The target was a peptidase A2 domain-containing protein from Halanaerobiaceae.

Target sequence: MTFKIQIKDNLPFVQMKVQYKDKEKMLKNVLVDTGSASSILKGELVREIGIKPEPEDILGSVRGVGGSEFVYIKRVDLLSIGDIIVDDFKIDVGEMDYGFDIDAIIGMDFLQKTGAIIDLHNCSISR

Starting nanobody binder, numbered sequentially along the chain: EVQLVESGGGLVQAGGSLRLSCVASGINPNLNAAAWYRQPPGNERDWVATILGSSTYYADSVKGRFTVSRDNAKNTLYLQMNSLEPEDTATYYCWDYNRKIWGQGTLVTVSS

This is the structural model for those sequences.
Amino acid sequence: MTFKIQIKDNLPFVQMKVQYKDKEKMLKNVLVDTGSASSILKGELVREIGIKPEPEDILGSVRGVGGSEFVYIKRVDLLSIGDIIVDDFKIDVGEMDYGFDIDAIIGMDFLQKTGAIIDLHNCSISR
Amino acid sequence: EVQLVESGGGLVQAGGSLRLSCVASGINPNLNAAAWYRQPPGNERDWVATILGSSTYYADSVKGRFTVSRDNAKNTLYLQMNSLEPEDTATYYCWDYNRKIWGQGTLVTVSS
Repeated sequence: MTFKIQIKDNLPFVQMKVQYKDKEKMLKNVLVDTGSASSILKGELVREIGIKPEPEDILGSVRGVGGSEFVYIKRVDLLSIGDIIVDDFKIDVGEMDYGFDIDAIIGMDFLQKTGAIIDLHNCSISR
Repeated sequence: EVQLVESGGGLVQAGGSLRLSCVASGINPNLNAAAWYRQPPGNERDWVATILGSSTYYADSVKGRFTVSRDNAKNTLYLQMNSLEPEDTATYYCWDYNRKIWGQGTLVTVSS
């Protein structure tokens, strides 16, 4: 029902499961970011479950300090934070070299679609 | 019309190095989003490395040995291959994500 948000460096983190085809991986350092329009996975980490650039992949872009950078878009079978679940979800995959340990960002696309409720006072997330 | 032409393949001994090039020509020959794939004899095309803007991605089998790079002034994609192994023997292909085109390939043969 409610799941813990862990505050690291004054930022809210959760754990998230990703399923792709026959495989799954638990991502431990997932930033909850209402300031991001889209969610993004760190490509190096999700390669273990077969997420890699394919010729037919659609490219997207993200804006950073040095300009826009391309990402590739994958359709994952499932994302879950506890019982907060979305199926068949389009998500960006990128390098995510931010200078500290982030495995993924969940943004407004995931949060709005799931109806997630973020309680920063009690450090919890629910739906 | 855009074309991709790979070059730099050849015969090399195990442990050696090669540098492959892929030159893009035609209208707006931008290689900002491009990749290397390889096809070993009798097998399907496998992903090797991708460059998207300034970000690079590598297959586990080549990480640490291969480096993908791009020279925008020359519209050229490079693959520096070090510590080559017989299992790296393949025809190497350049892929342009934006235009959805392949090059013709360049053969790399690594002998033991």

All structures and binding effects here were computed rather than measured, and may be mistaken.

## Mutant 1: L52F/G53I

In the binder's CDR2, Leu52 lay against target Leu59, Phe70, Val71 and Tyr72, while Gly53 only grazed Phe70. In the L52F/G53I mutant, predicted recognition of the target was far poorer, and the starting design remained the parent. No reliable binding arrangement emerged. The two larger side chains may have crowded this hydrophobic patch, but neither could be blamed individually.

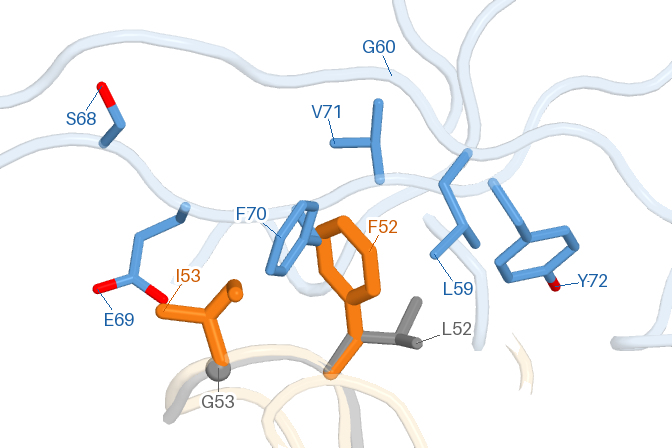
L52F/G53I laid onto the parent's pose near target Leu59, Phe70, Val71 and Tyr72, with old side chains gray, new ones orange and target residues blue. Dashes in these pictures mark polar contacts in a single prediction; the text counts only contacts that most of the models share.

## Mutant 2: T50R/Y58P

Thr50 of CDR2 rested on target Pro53, and the backbone of binder Tyr58 hydrogen-bonded to target Arg47. Of parent and mutant, the better predicted binder was the parent, by a wide margin. The model again could not place the mutant with confidence. A long, charged arginine may have fitted poorly where the small threonine sat, or proline may have distorted the backbone facing Arg47.

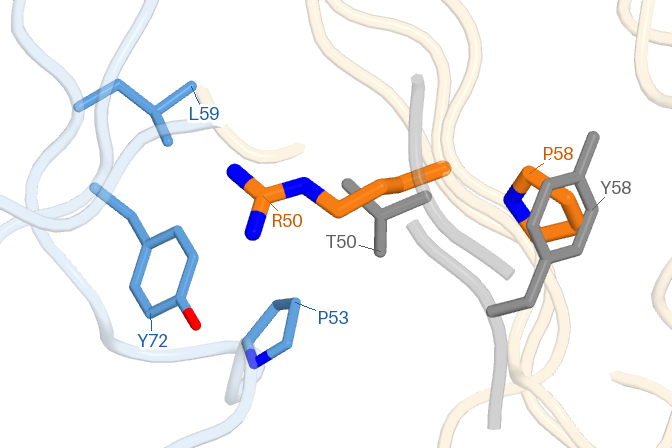
T50R/Y58P, with target Pro53, Leu59 and Tyr72.

## Mutant 3: L52I/W95Y

Binder Leu52 covered the target's Leu59, Phe70, Val71 and Tyr72. Trp95, in CDR3, lay on target Pro55 and hydrogen-bonded to its backbone. The mutant's modelled binding outperformed the parent's, and it became the new parent.

Tyr95 preserved both interactions, while Ile52 touched just Leu59 and Phe70. Binder Ser55 now met target Phe70 and hydrogen-bonded to its backbone, and the backbone of binder Thr56 bonded to target Glu95. Isoleucine's branched shape may have let CDR2 settle more favorably, although the two replacements were not separated.

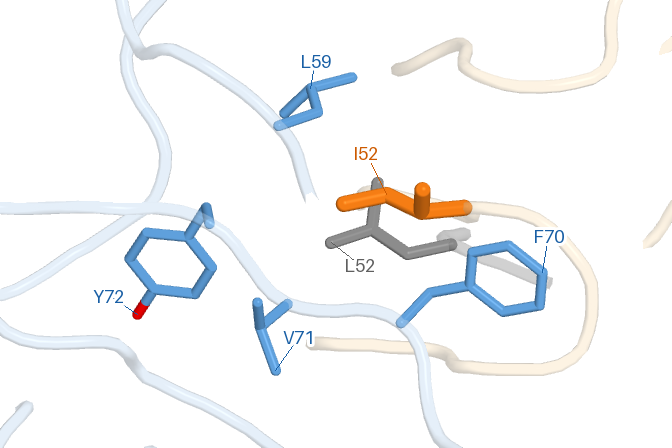
L52I, with target Leu59, Phe70, Val71 and Tyr72.

## Mutant 4: Y57F/Y95W

Tyr57 of CDR2 lay across target Tyr72, Gly94 and Glu95 and hydrogen-bonded to the Phe70 backbone. Binder Tyr95 held target Pro55. The model indicated that these replacements would probably improve binding, and the mutant was carried forward.

The restored Trp95 engaged Pro55 as before. Phe57 kept the ring contacts but had no hydroxyl for the hydrogen bond. That bond was evidently dispensable, perhaps because it did little to repay the cost of stripping water from the hydroxyl. The contacts did not show which replacement supplied the gain.

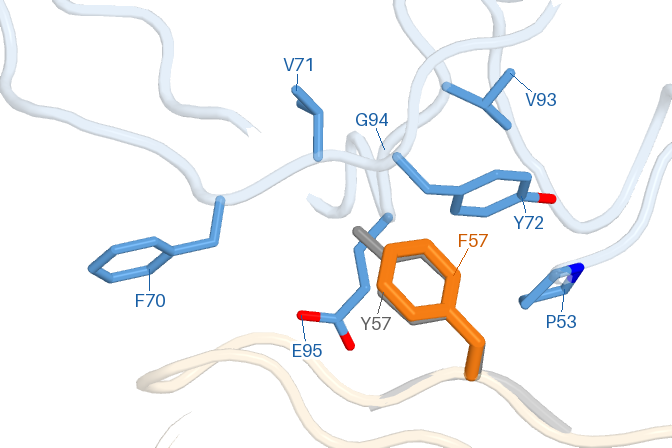
Y57F, with target Phe70, Tyr72, Gly94 and Glu95.

## Mutant 5: G53D/F57M

Binder Gly53 was at the edge of target Phe70, and Phe57 spanned target Tyr72, Gly94 and Glu95. Per the model, binding moved downward, and the parent was kept.

Asp53 made contact with Phe70, but Met57 missed Gly94. Binder Ser55 also let go of Phe70, and Thr50 of target Pro53. A flexible methionine may have supported the loop less well than a flat ring, and the new carboxylate may have been unwelcome beside a hydrophobic residue.

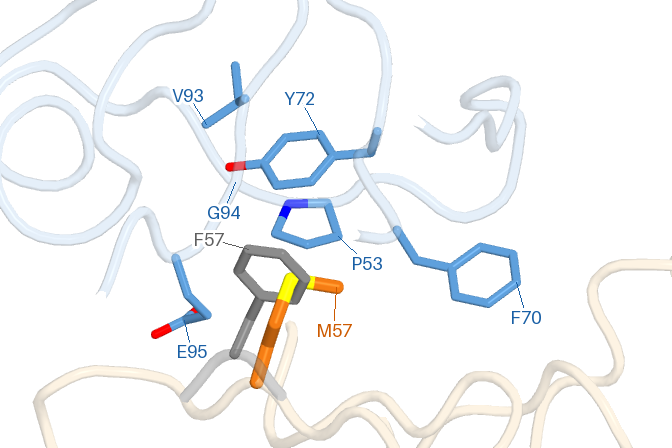
F57M, with target Phe70, Tyr72, Gly94 and Glu95.

## Mutant 6: Y58D

Tyr58 of CDR2 reached target Arg47 through a backbone hydrogen bond. In the Y58D mutant, predicted recognition was essentially intact, and the parent stayed in place.

Asp58 kept that bond. Binder Ser55 gained contact with target Glu95, while Thr56 lost its hydrogen bonds to the same residue. Position 58 appeared to work through its main chain, which would explain why such different side chains served about equally.

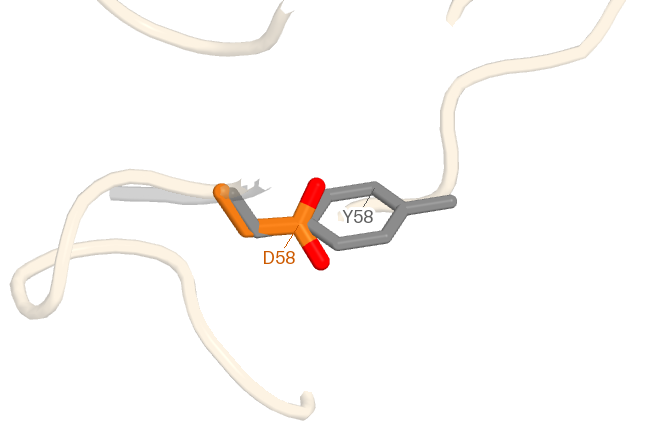
Y58D, with no target residue near enough to be drawn.

## Mutant 7: S55N/F57Y

Binder Ser55 sat against target Phe70 and hydrogen-bonded to its backbone, while Phe57 covered target Tyr72, Gly94 and Glu95. Of the two designs, the parent was predicted to be much the better binder.

Asn55 only brushed target Glu69 and Phe70. Tyr57 bonded to the Phe70 backbone but lost Tyr72, and binder Thr50 and Thr56 lost their holds on target Pro53 and Glu95, respectively. Since earlier parents had accommodated Tyr57, suspicion fell mainly on asparagine, which may have been too large for serine's place.

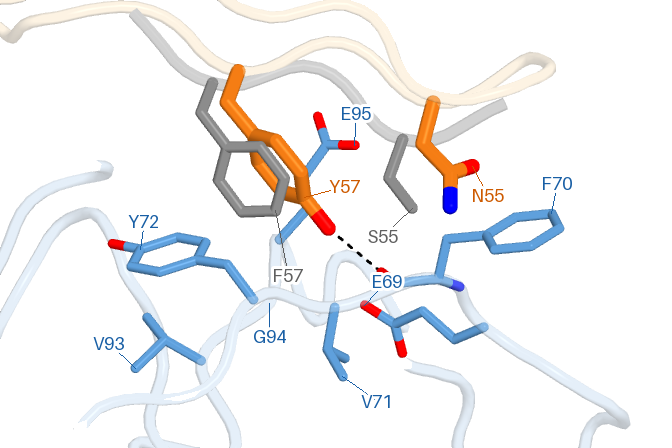
S55N/F57Y, with target Glu69, Phe70, Tyr72, Gly94 and Glu95.

## Mutant 8: A33G

Ala33, in CDR1, made only glancing contact with target Leu59. The A33G mutant's computed binding outperformed the parent's, and it became the new parent.

Gly33 was just as marginal to Leu59, but binder Ser55 added a contact with target Glu95. Removing the methyl group may have given the neighboring CDR2 room to settle, though the contacts offered little explanation.

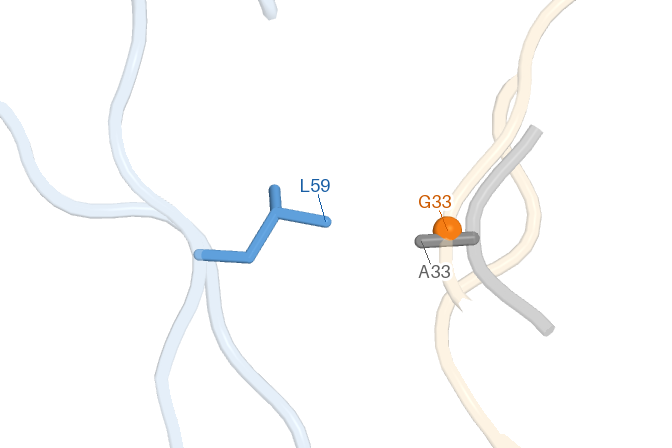
A33G, with target Leu59.

## Mutant 9: S54F/F57K

Ser54 of CDR2 lightly touched target Phe70 and Glu95, and Phe57 rested on target Tyr72, Gly94 and Glu95. With these replacements, the model suggested, binding would probably be severely compromised. They were not kept.

Phe54 found no lasting contact, and Lys57 retained only Glu95, without forming a salt bridge. Binder Thr50 left target Pro53, and Ser55 lost its Phe70 hydrogen bond and its Glu95 contact. Lysine was probably a poor substitute for the ring, even beside an acidic residue, although Phe54 may have contributed.

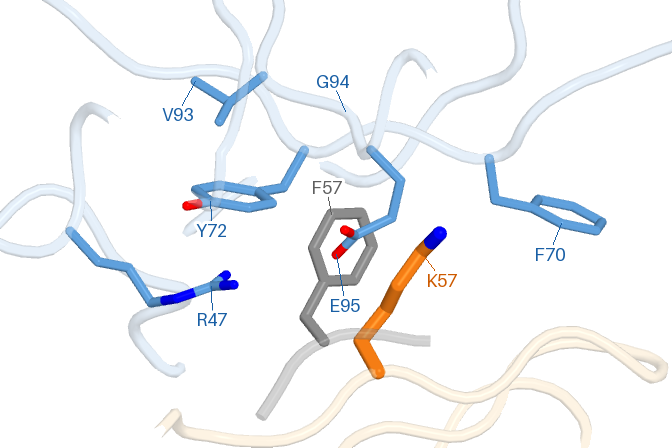
F57K, with target Phe70, Tyr72, Gly94 and Glu95.

## Mutant 10: Y97L

Tyr97 of CDR3 bridged target Pro55 and Leu59. Predicted binding after Y97L moved sharply downward, leaving the parent unchanged.

Leu97 reached Leu59 but not Pro55, and binder Ser55 lost contact with target Glu95. Hydrophobicity alone seemed insufficient here. Aromatic rings stack well against proline, and the shorter leucine offered neither that flat face nor the reach to touch both residues.

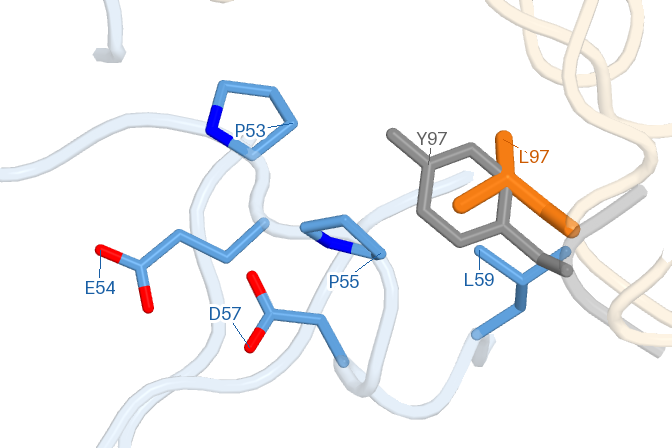
Y97L, with target Pro55 and Leu59 among the residues drawn.

## Mutant 11: S55K/F57T

Binder Ser55 touched target Phe70 and Glu95 and bonded to the Phe70 backbone, alongside Phe57 on target Tyr72, Gly94 and Glu95. Modelled recognition was far poorer in the mutant, which was set aside.

Lys55 had no stable partner, and Thr57 merely skimmed Glu95. Binder Thr50 lost target Pro53, and Tyr58 lost its bond to target Arg47, whose positive charge now lay near that of binder Lys63. Changing both CDR2 anchors appeared to have shifted the binder on the target.

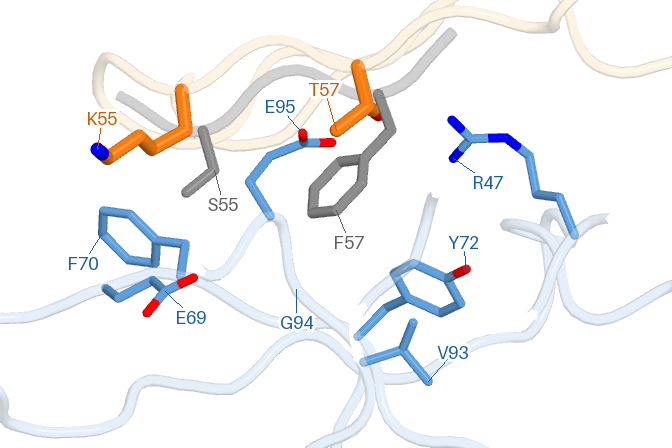
S55K/F57T, with target Arg47, Phe70, Tyr72, Gly94 and Glu95.

## Mutant 12: F57L/W95V

Binder Phe57 lay on target Tyr72, Gly94 and Glu95, while Trp95 lay on target Pro55 and bonded to its backbone. The better predicted binder was the parent, by far.

Leu57 kept only Tyr72, and Val95 scarcely reached Pro55. Framework Tyr37 gained a backbone hydrogen bond and contact with target Glu54, but binder Thr50 and Ser55 lost target Pro53 and Phe70, and binder Lys63 approached target Arg47. The smaller aliphatic side chains probably could not cover the surfaces the rings had covered, and valine had no side-chain hydrogen-bond donor.

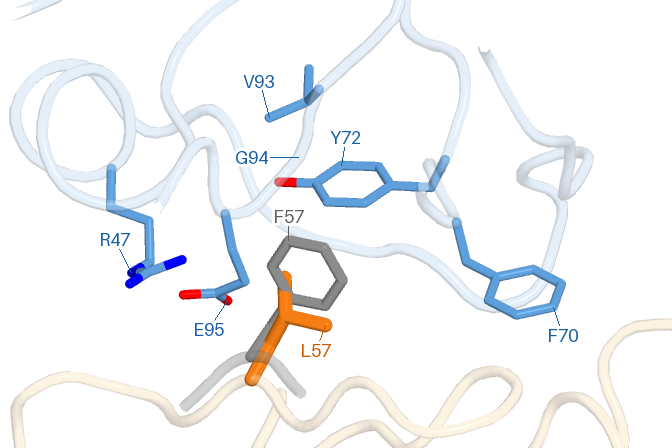
F57L, with target Phe70, Tyr72, Gly94 and Glu95.

## Mutant 13: T56I/W95Y

Thr56 of CDR2 had only slight contact with target Glu95 in this parent, and binder Trp95 engaged target Pro55 and its backbone. The mutant's predicted binding paralleled that of the parent, which was retained.

Ile56 remained peripheral, and Tyr95 reproduced both of tryptophan's interactions. Position 95 seemed to accept either ring, each carrying a hydrogen-bond donor. This hinted, without proving it, that the gains in mutants 3 and 4 came from L52I and Y57F.

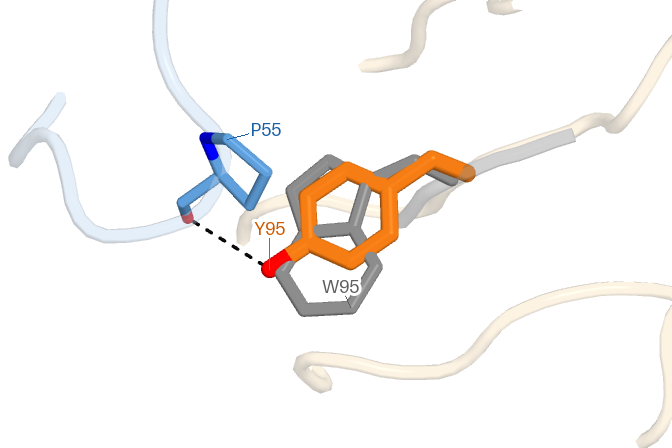
W95Y, with target Pro55.

## Mutant 14: F57S

The ring of binder Phe57, on target Tyr72, Gly94 and Glu95, was replaced on its own. The model indicated that binding would probably be heavily compromised, and Phe57 stayed.

Ser57 touched only Glu95. Binder Thr50 lost target Pro53, Ser55 lost its Phe70 hydrogen bond and Glu95 contact, and Lys63 neared the like-charged target Arg47. These wider effects of a single replacement suggested that the ring both covered target surface and held CDR2 in position.

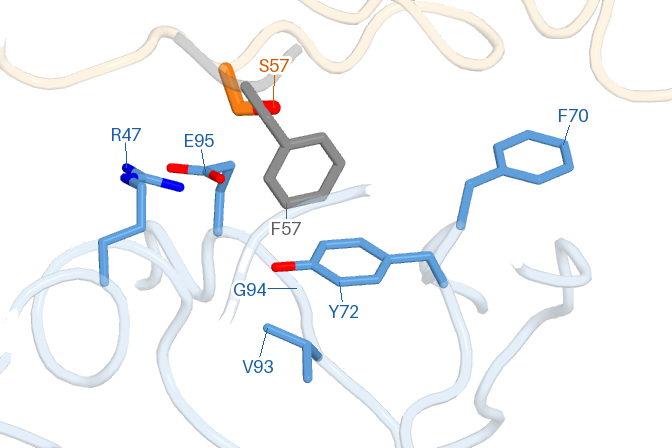
F57S, with target Arg47, Phe70, Tyr72, Gly94 and Glu95.

## Mutant 15: S55I/Y97M

Binder Ser55 bonded to the target's Phe70 backbone and touched Phe70 and Glu95, while Tyr97 spanned target Pro55 and Leu59. Per the model, binding moved steeply downward, and the parent stood.

Ile55 kept only Glu95, and Met97 loosely brushed target Asp57, Leu59 and Tyr72. Binder Lys100 gained a bond to the backbone of target Glu56, but Lys63 lost its salt bridge with target Glu44 and drew near Arg47. Loss of the serine hydroxyl, the tyrosine ring or both could have accounted for the decline.

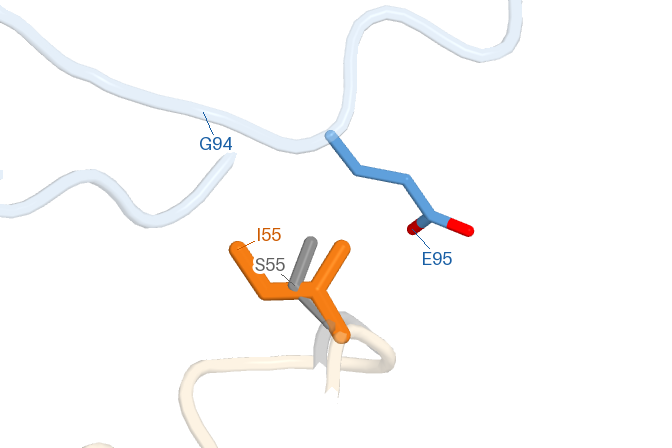
S55I, with the parent laid onto the mutant's pose beside target Gly94 and Glu95.

## Mutant 16: G33A/S55V

Binder Gly33 bordered target Leu59, and Ser55 contacted target Phe70 and Glu95, bonding to the Phe70 backbone. Predicted recognition was much poorer in the mutant, so neither replacement was kept.

Ala33 still only grazed Leu59. Val55 touched Phe70 but lost the hydrogen bond and Glu95. Binder Thr50 left target Pro53, and Lys63 approached target Arg47. Undoing A33G probably cost something, and valine's lack of a hydroxyl may have deepened the loss.

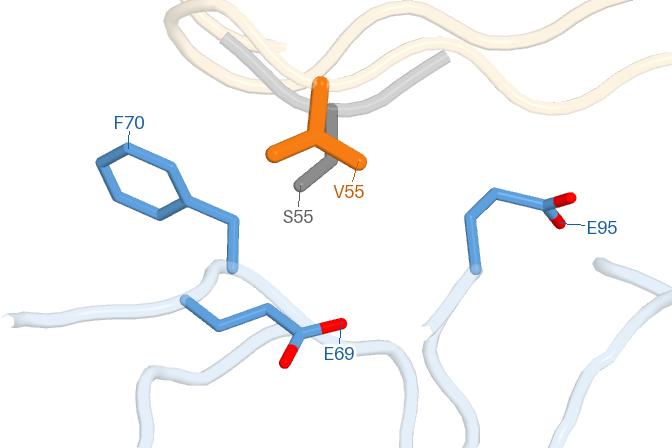
S55V, with target Glu69, Phe70 and Glu95.

## Final design and target preferences

Mutant 8 was the best overall. It carried A33G, L52I and Y57F and was predicted to bind far better than the starting design, with a confidently modelled interface.

Final sequence: EVQLVESGGGLVQAGGSLRLSCVASGINPNLNGAAWYRQPPGNERDWVATIIGSSTFYADSVKGRFTVSRDNAKNTLYLQMNSLEPEDTATYYCWDYNRKIWGQGTLVTVSS

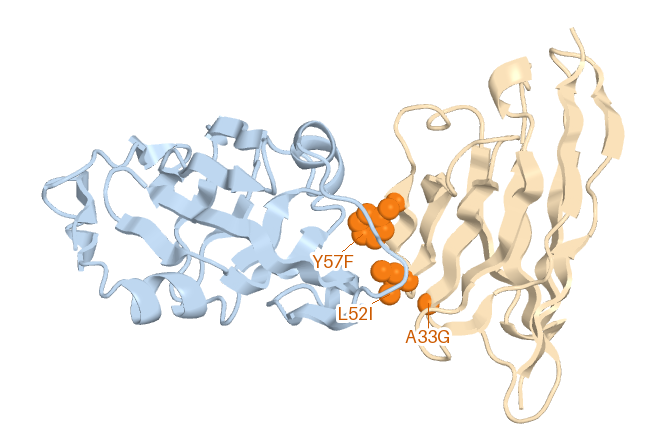
The final complex, with the target pale blue, the binder pale orange and side chains that differ from the start as orange spheres.

The predictions favored aromatic coverage of target Pro55, with binder Tyr97 and either tryptophan or tyrosine at 95, both of which could bond to the proline's carbonyl. Binder Tyr37, Trp102 and Lys100 completed this cluster. Framework Trp47 lay on target Arg47, Lys52 and Pro53, while binder Asp60 and Lys63 formed salt bridges with target Arg47 and Glu44. None of these supporting positions was varied.

In CDR2, the predictions favored phenylalanine at 57 over target Tyr72, Gly94 and Glu95, isoleucine at 52 against target Leu59 and Phe70, and the small, hydrogen-bonding Ser55 at the Phe70 backbone. Glycine was preferred to alanine at CDR1 position 33, while Ile56 and Asp58 were tolerated.

The clearest predicted liability was losing the ring at binder position 57 or 97. Mutants with larger side chains at 50 or 53 to 55, phenylalanine at 52, proline at 58 or valine at 95 also fared poorly in the model, although each of those replacements was tested only alongside another.